Changing a minibinder against an ArnR1-like protein

The target is an ArnR1-like winged helix-turn-helix domain-containing protein from Methanomicrobia.

Target sequence: MKDGLSRGLKERFKERRGKLEIMVDILSTAREGVRKTEMVYKANLNFNRAERYIPFLEERGLMENAEAVYQTTEKGEEFLHEYQMIKELFLT

Starting minibinder sequence: DEEEEEEEEAEYNRRMKRKFVKKVKKMAKKGSEEAKKLAKKYVKAFKTNMKAVKEFNEAMKKKKQ

Computed backbone of the complex, before any changes:
Amino acid sequence: MKDGLSRGLKERFKERRGKLEIMVDILSTAREGVRKTEMVYKANLNFNRAERYIPFLEERGLMENAEAVYQTTEKGEEFLHEYQMIKELFLT
Amino acid sequence: DEEEEEEEEAEYNRRMKRKFVKKVKKMAKKGSEEAKKLAKKYVKAFKTNMKAVKEFNEAMKKKKQ
């Protein structure tokens, strides 16, 4: 194997999506309305993550569900804007 | 195990917060009114984003108990 390093160590130094980035990816996908299966695909989720994050985002008012279509709310759009501000700060 | 992953994420969040504070302090040190106003906007945005992560973690811990 070309990996002489510990597998656990390499994974810890990999840039993984944190919880914040997962929330942002879901909200970004739902900006124009999305069904759950498409959200899971586009936001690169699995069903366990979807079962944890989707209800949380709904409960906080960042996303809403109408007739199985998930839609990012105005509050969710503000959350996305705030994330973009932070991201730009770290790029400079 | 799960406890190690939680500690690693907490350390990552602490490092990210320290980096953020350093950048905002550097911005505010420029001293212009515009730089200070912008620094306040970044602090508010960061707090809002990080509060969501904290609340998510608390919600997930309650479900496990």

All the structures and outcomes here are model predictions, and none comes from an experiment.

Round 1. What does K41M+M60Q do to the starting binder?

Result: The pair is predicted to be neutral. On the binder's second helix, K41 only grazes the target's M85, whereas methionine settles against it. At binder position 60, glutamine rests on the target's R52 just as methionine does. These modest differences bring no apparent advantage, and the starting sequence remains the working design.

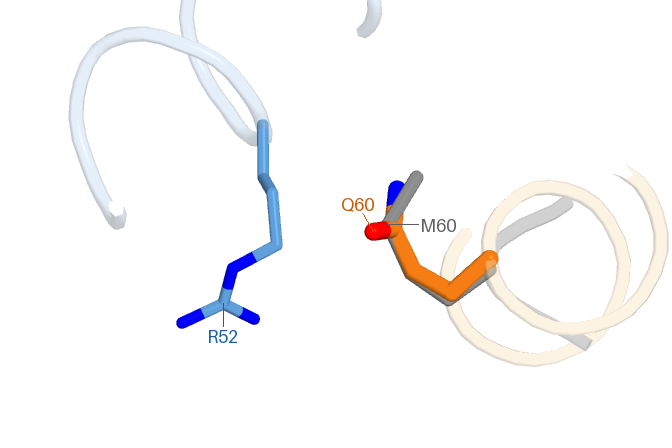
M60Q beside the target's R52, with the old side chain in gray, the new one in orange and the target residue in blue. In every panel, a dashed line is a polar contact in that particular model; some don't hold up in repeat predictions, and the text doesn't count them.

Round 2. How does the binder fare with E9R+N49Y?

Result: It is predicted to bind much more weakly, and the pair is dropped. The binder's E9, on the first helix, forms a salt bridge with the target's K19, while N49, on the second, sits among the target's L20, F79, Y83 and I86. The variant cannot be placed reliably. Charge repulsion from arginine and crowding from tyrosine are both plausible causes.

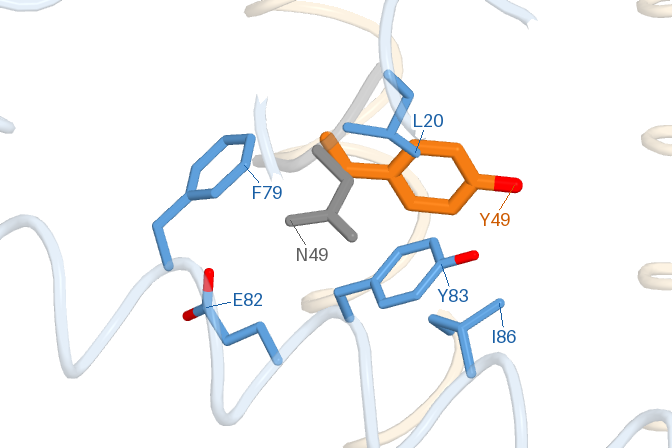
N49Y with the target's L20, F79, E82, Y83 and I86.

Round 3. What happens with Y12H+F56Q?

Result: These changes are expected to enhance affinity, and both enter the working design. On the first helix, Y12 has no lasting contact, but histidine lies against the target's R17 and G18 and hydrogen-bonds to that loop's backbone at R16 and G18. On the second helix, glutamine keeps the phenylalanine's contacts with the target's K19, M23, Y53 and F56, loses R52 and adds a hydrogen bond to K19.

Elsewhere, the binder's E2 reaches the target's N48, and its E5 reaches N46 and R49, while its E9 leaves K19. The new hydrogen bonds may account for the gain, though neither change is tested alone.

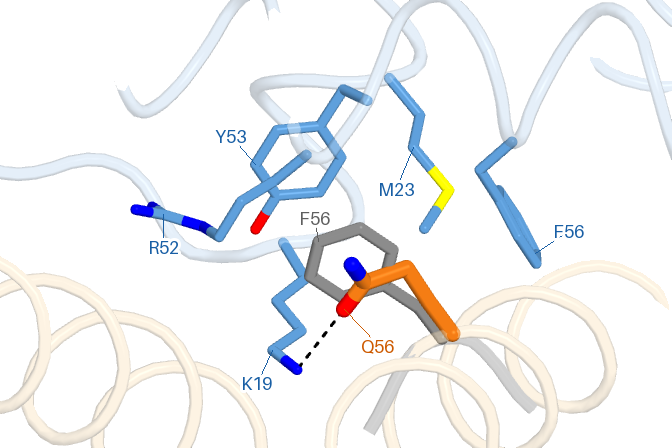
The binder's F56Q with the target's K19, M23, R52, Y53 and F56.

Round 4. What is the effect of K41E+V53M?

Result: The pair is predicted to be strongly deleterious and is set aside. In the working design, K41 lies against the target's M85, and V53 against its K19 and L20. No dependable complex emerges for the variant. Methionine may overfill the valine's space, or the charge reversal at position 41 may be responsible.

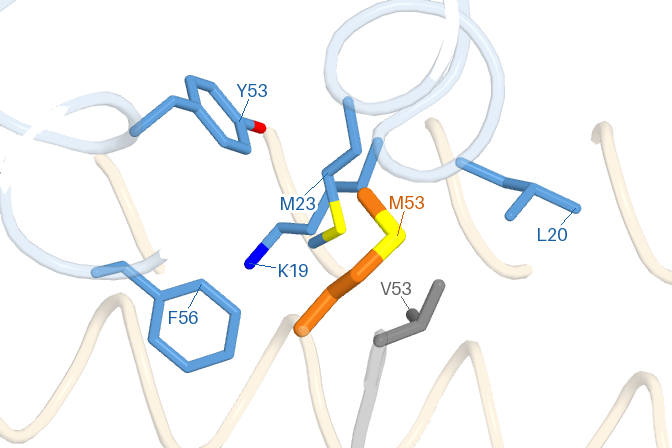
V53M laid onto the earlier design's pose, with the target's K19, L20, M23, Y53 and F56.

Round 5. What does N49L do?

Result: Predicted affinity is essentially unchanged, so N49 stays. Leucine touches the same target residues, L20, F79, E82, Y83 and I86, but gives up asparagine's hydrogen bonds to the backbone of F79 and Y83. In these largely hydrophobic surroundings, a nonpolar side chain of similar size may make up for the lost bonds.

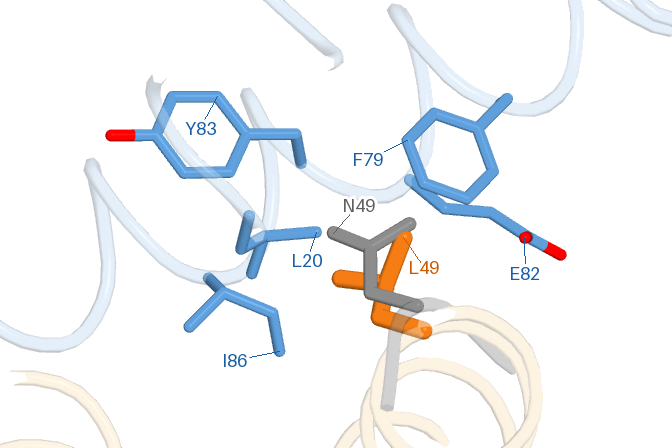
N49L among the target's L20, F79, E82, Y83 and I86.

Round 6. How does N13H+N49R compare with the working design?

Result: It is expected to reduce affinity sharply and is not kept. The binder's N13, on the first helix, only brushes the target's G18, K19 and L20, while N49 is closely surrounded. The variant's position is uncertain. A long, charged arginine probably suits the hydrophobic site poorly, although the histidine could also contribute.

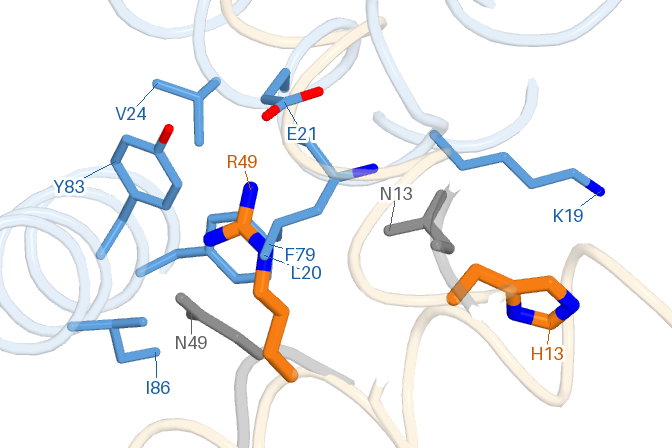
N13H+N49R laid onto the earlier design's pose, with the target's K19, L20, E21, V24, F79, Y83 and I86.

Round 7. What follows from E9N?

Result: The binder is predicted to bind more weakly, so E9 is retained. This glutamate now forms salt bridges with the target's R49 and R52, touches I22 and Y53, and hydrogen-bonds to Y53. The shorter, uncharged asparagine instead meets the target's G18 and K19, bonding to the K19 backbone. The binder's E2 and E5 also lose contacts with the target's N46, N48 and R49, suggesting that E9 helps position the start of the first helix.

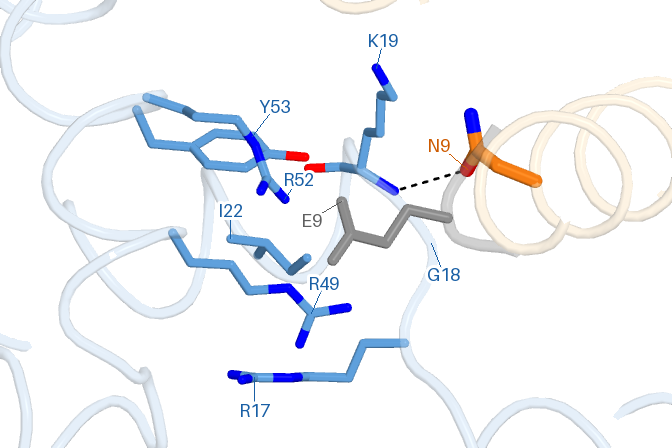
E9N with the target's R17, G18, K19, I22, R49, R52 and Y53.

Round 8. What about E6D+V53D?

Result: Much weaker binding is predicted, and neither change is adopted. The binder's E6 forms a salt bridge with the target's K19, and V53 rests on the target's K19 and L20. With no trustworthy structure for the variant, the cause is unclear. Aspartate at 53 would put a charge against a nonpolar surface, while aspartate at 6 might fall short of its partner.

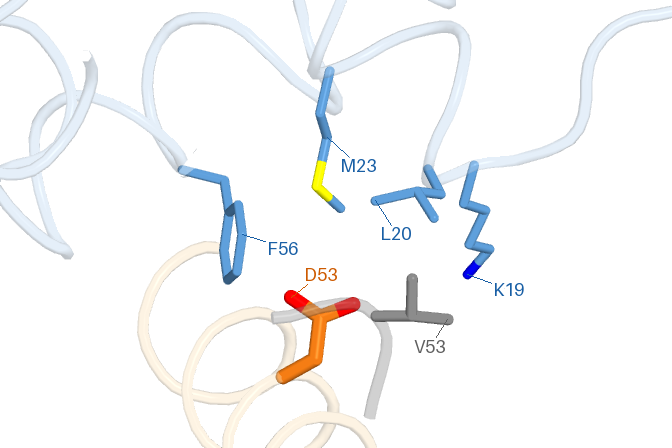
V53D laid onto the earlier design's pose, with the target's K19, L20, M23 and F56.

Round 9. How does the design respond to A10W?

Result: The change is predicted to be beneficial and joins the working design. Alanine on the first helix scarcely reaches the target's K19, whereas tryptophan lies against it, plausibly covering the lysine's hydrocarbon stem with its broad ring.

Nearby, the binder's E9 gains a backbone-to-backbone hydrogen bond with K19, its E6 a salt bridge with the target's R52, and its V53 a contact with the target's M23. In exchange, K19 loses its packing with E6 and its hydrogen bond with the binder's N57.

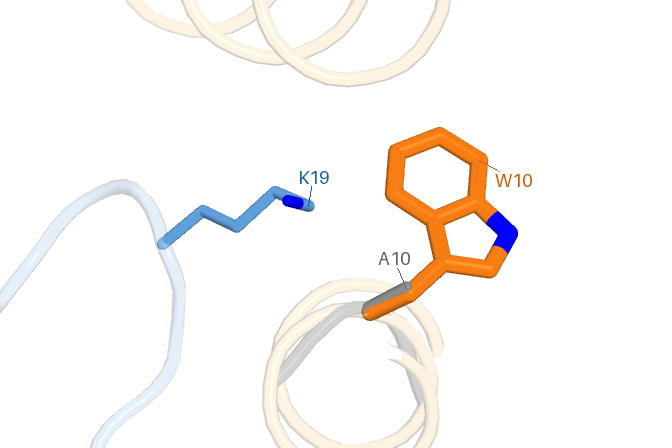
A10W beside the target's K19.

Round 10. What does E9N+M60D do?

Result: The combination is expected to reduce affinity greatly and is discarded. Asparagine at 9 touches only the target's K19, giving up I22, R49, R52 and Y53. Aspartate at 60 keeps methionine's contact with the target's R52 and adds salt bridges to K19 and R52. Given round 7, losing E9 is the likelier cause, and the new bridges apparently cannot compensate.

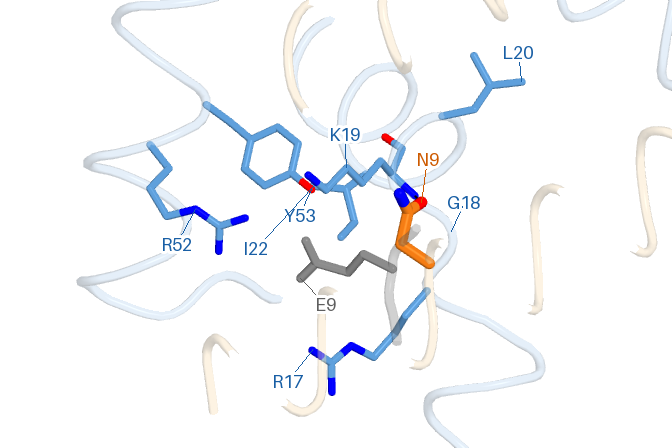
E9N with the target's R17, G18, K19, L20, I22, R52 and Y53.

Round 11. What comes of K47R?

Result: This change is predicted to be neutral, and K47 stays. Neither lysine nor arginine at this second-helix position holds a contact with the target. The swap also preserves the positive charge, so there is little reason to expect a difference.

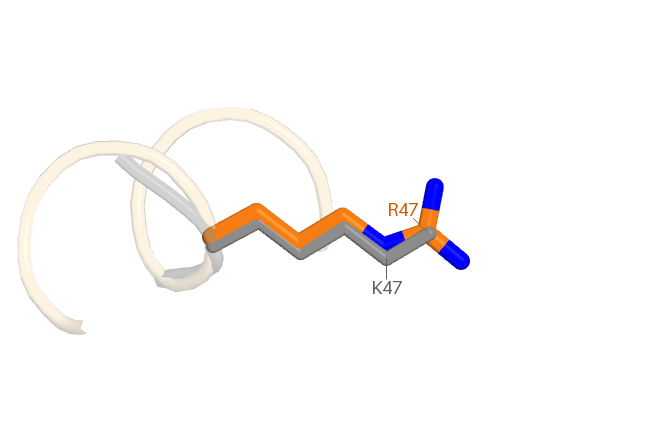
K47R, with no target residue close enough to be drawn.

Round 12. How does N49L+M60D turn out?

Result: The variant is predicted to bind about as tightly as the working design, which stays as it is. Leucine again occupies the site around the target's L20, F79, Y83 and I86 without the backbone hydrogen bonds, and D60 again pairs with the target's K19 and R52. Other salt bridges reshuffle, with K19 losing the binder's E6 and gaining its E9. Adding an acid here may largely redistribute interactions among partners that are already engaged.

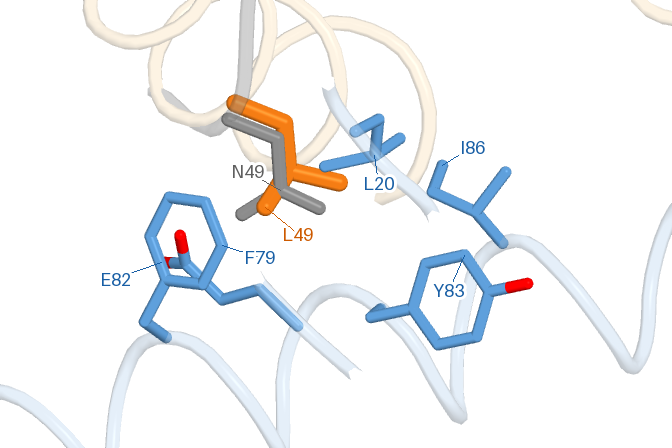
N49L alongside the target's L20, F79, E82, Y83 and I86.

Round 13. What is the outcome of E2L+E8A?

Result: A large drop in affinity is predicted, so both glutamates remain. The binder's E2 touches the target's N48, which leucine does not, and position 8 has no persistent contact either way. The binder's H12 and A45 also lose their packing with the target's R17 and I86, respectively. These small losses do not readily explain the size of the effect. Removing negative charge near a basic target surface may matter.

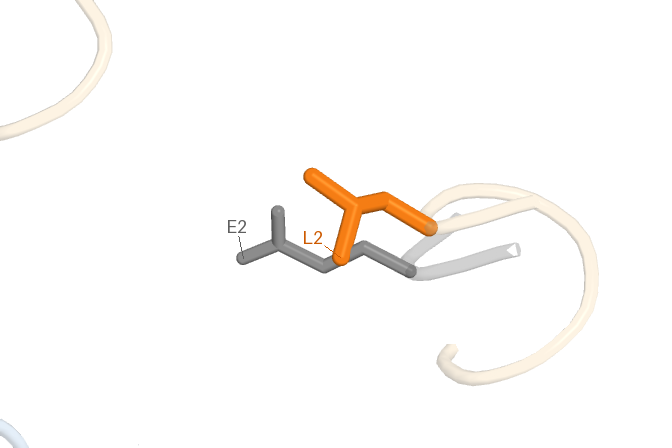
E2L with the old binder laid onto the new pose and no target residue close enough to be drawn.

Round 14. Where does F46I+E55M lead?

Result: It is predicted to be highly deleterious and is left behind. On the second helix, F46 rests on the target's I86, while E55 lies against the target's F56 and forms a salt bridge with its R60. The variant has no reliable placement. Methionine cannot make that bridge, and isoleucine may not reproduce the ring's packing, but their effects cannot be separated.

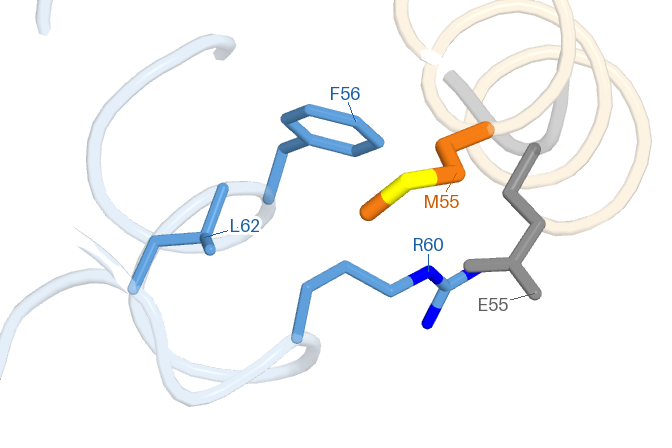
E55M with the target's F56, R60 and L62.

Round 15. What does E9N do alone, now that W10 is present?

Result: The binder is predicted to bind far more weakly, and E9 stays. Glutamate's network with the target's I22, R49, R52 and Y53 disappears, leaving asparagine touching only K19. The binder's E5 and E6 lose interactions too. E9N is thus enough to produce a large predicted loss without the M60D that accompanies it in round 10.

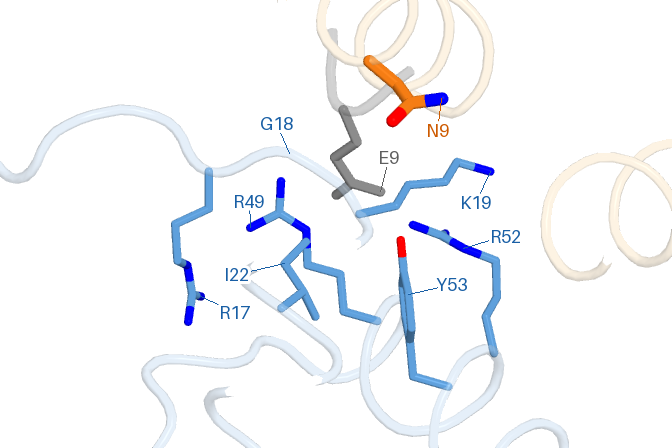
E9N alongside the target's R17, G18, K19, I22, R49, R52 and Y53.

Round 16. How does the binder fare with E5K+A52S?

Result: The pair is expected to reduce affinity substantially and is not carried forward. The binder's E5 hydrogen-bonds to the target's N46 and forms salt bridges with R49 and R52, while the binder's A52 sits against the target's F79. The variant's contacts cannot be read with confidence. Lysine would probably repel the arginines, and serine may suit the aromatic surface less well than alanine.

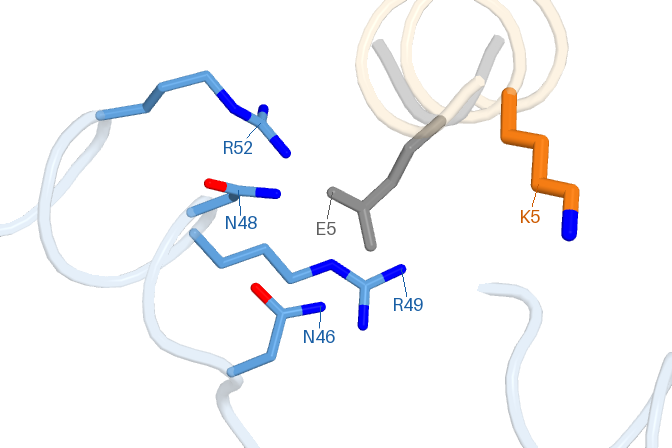
E5K laid onto the earlier design's pose, with the target's N46, N48, R49 and R52.

The best design overall carries A10W+Y12H+F56Q. It is predicted to bind much more tightly than the start, and its interface is modelled with confidence.

Final sequence: DEEEEEEEEWEHNRRMKRKFVKKVKKMAKKGSEEAKKLAKKYVKAFKTNMKAVKEQNEAMKKKKQ

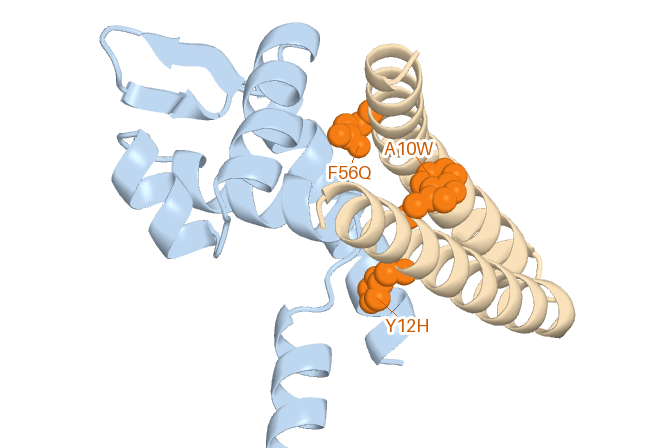
The whole final complex, with the target in pale blue, the binder in pale orange and the side chains that differ from the start as orange spheres.

For this target, the predictions favor an acidic first helix, with the binder's E5, E6 and E9 facing the target's K19, R49 and R52. Glutamate at 9 has the clearest support, since swapping it for asparagine lowers predicted affinity every time. Tryptophan at 10, against the target's K19, helps on its own. Histidine at 12 and glutamine at 56 are favored as a pair, offering hydrogen bonds to the target's G18 backbone and K19.

They also favor preserving the cover over the target's hydrophobic L20, F79, M85, I86, L89 and F90. The binder's M16, F20, Y42 and F46 supply large side chains there, and A45, A52 and V53 smaller ones, though none is tested alone. Position 49 accepts asparagine or leucine, and E55 pairs with the target's R60. Positions 41, 47 and 60 tolerate some substitutions without a predicted gain.

The predictions argue against removing or reversing the first helix's negative charges. Less certainly, because the evidence comes from paired changes, they discourage tyrosine or arginine at 49, methionine or aspartate at 53, and F46I+E55M. The favored binder keeps compact side chains at 49 and 53 and long acidic ones within reach of the target's arginines.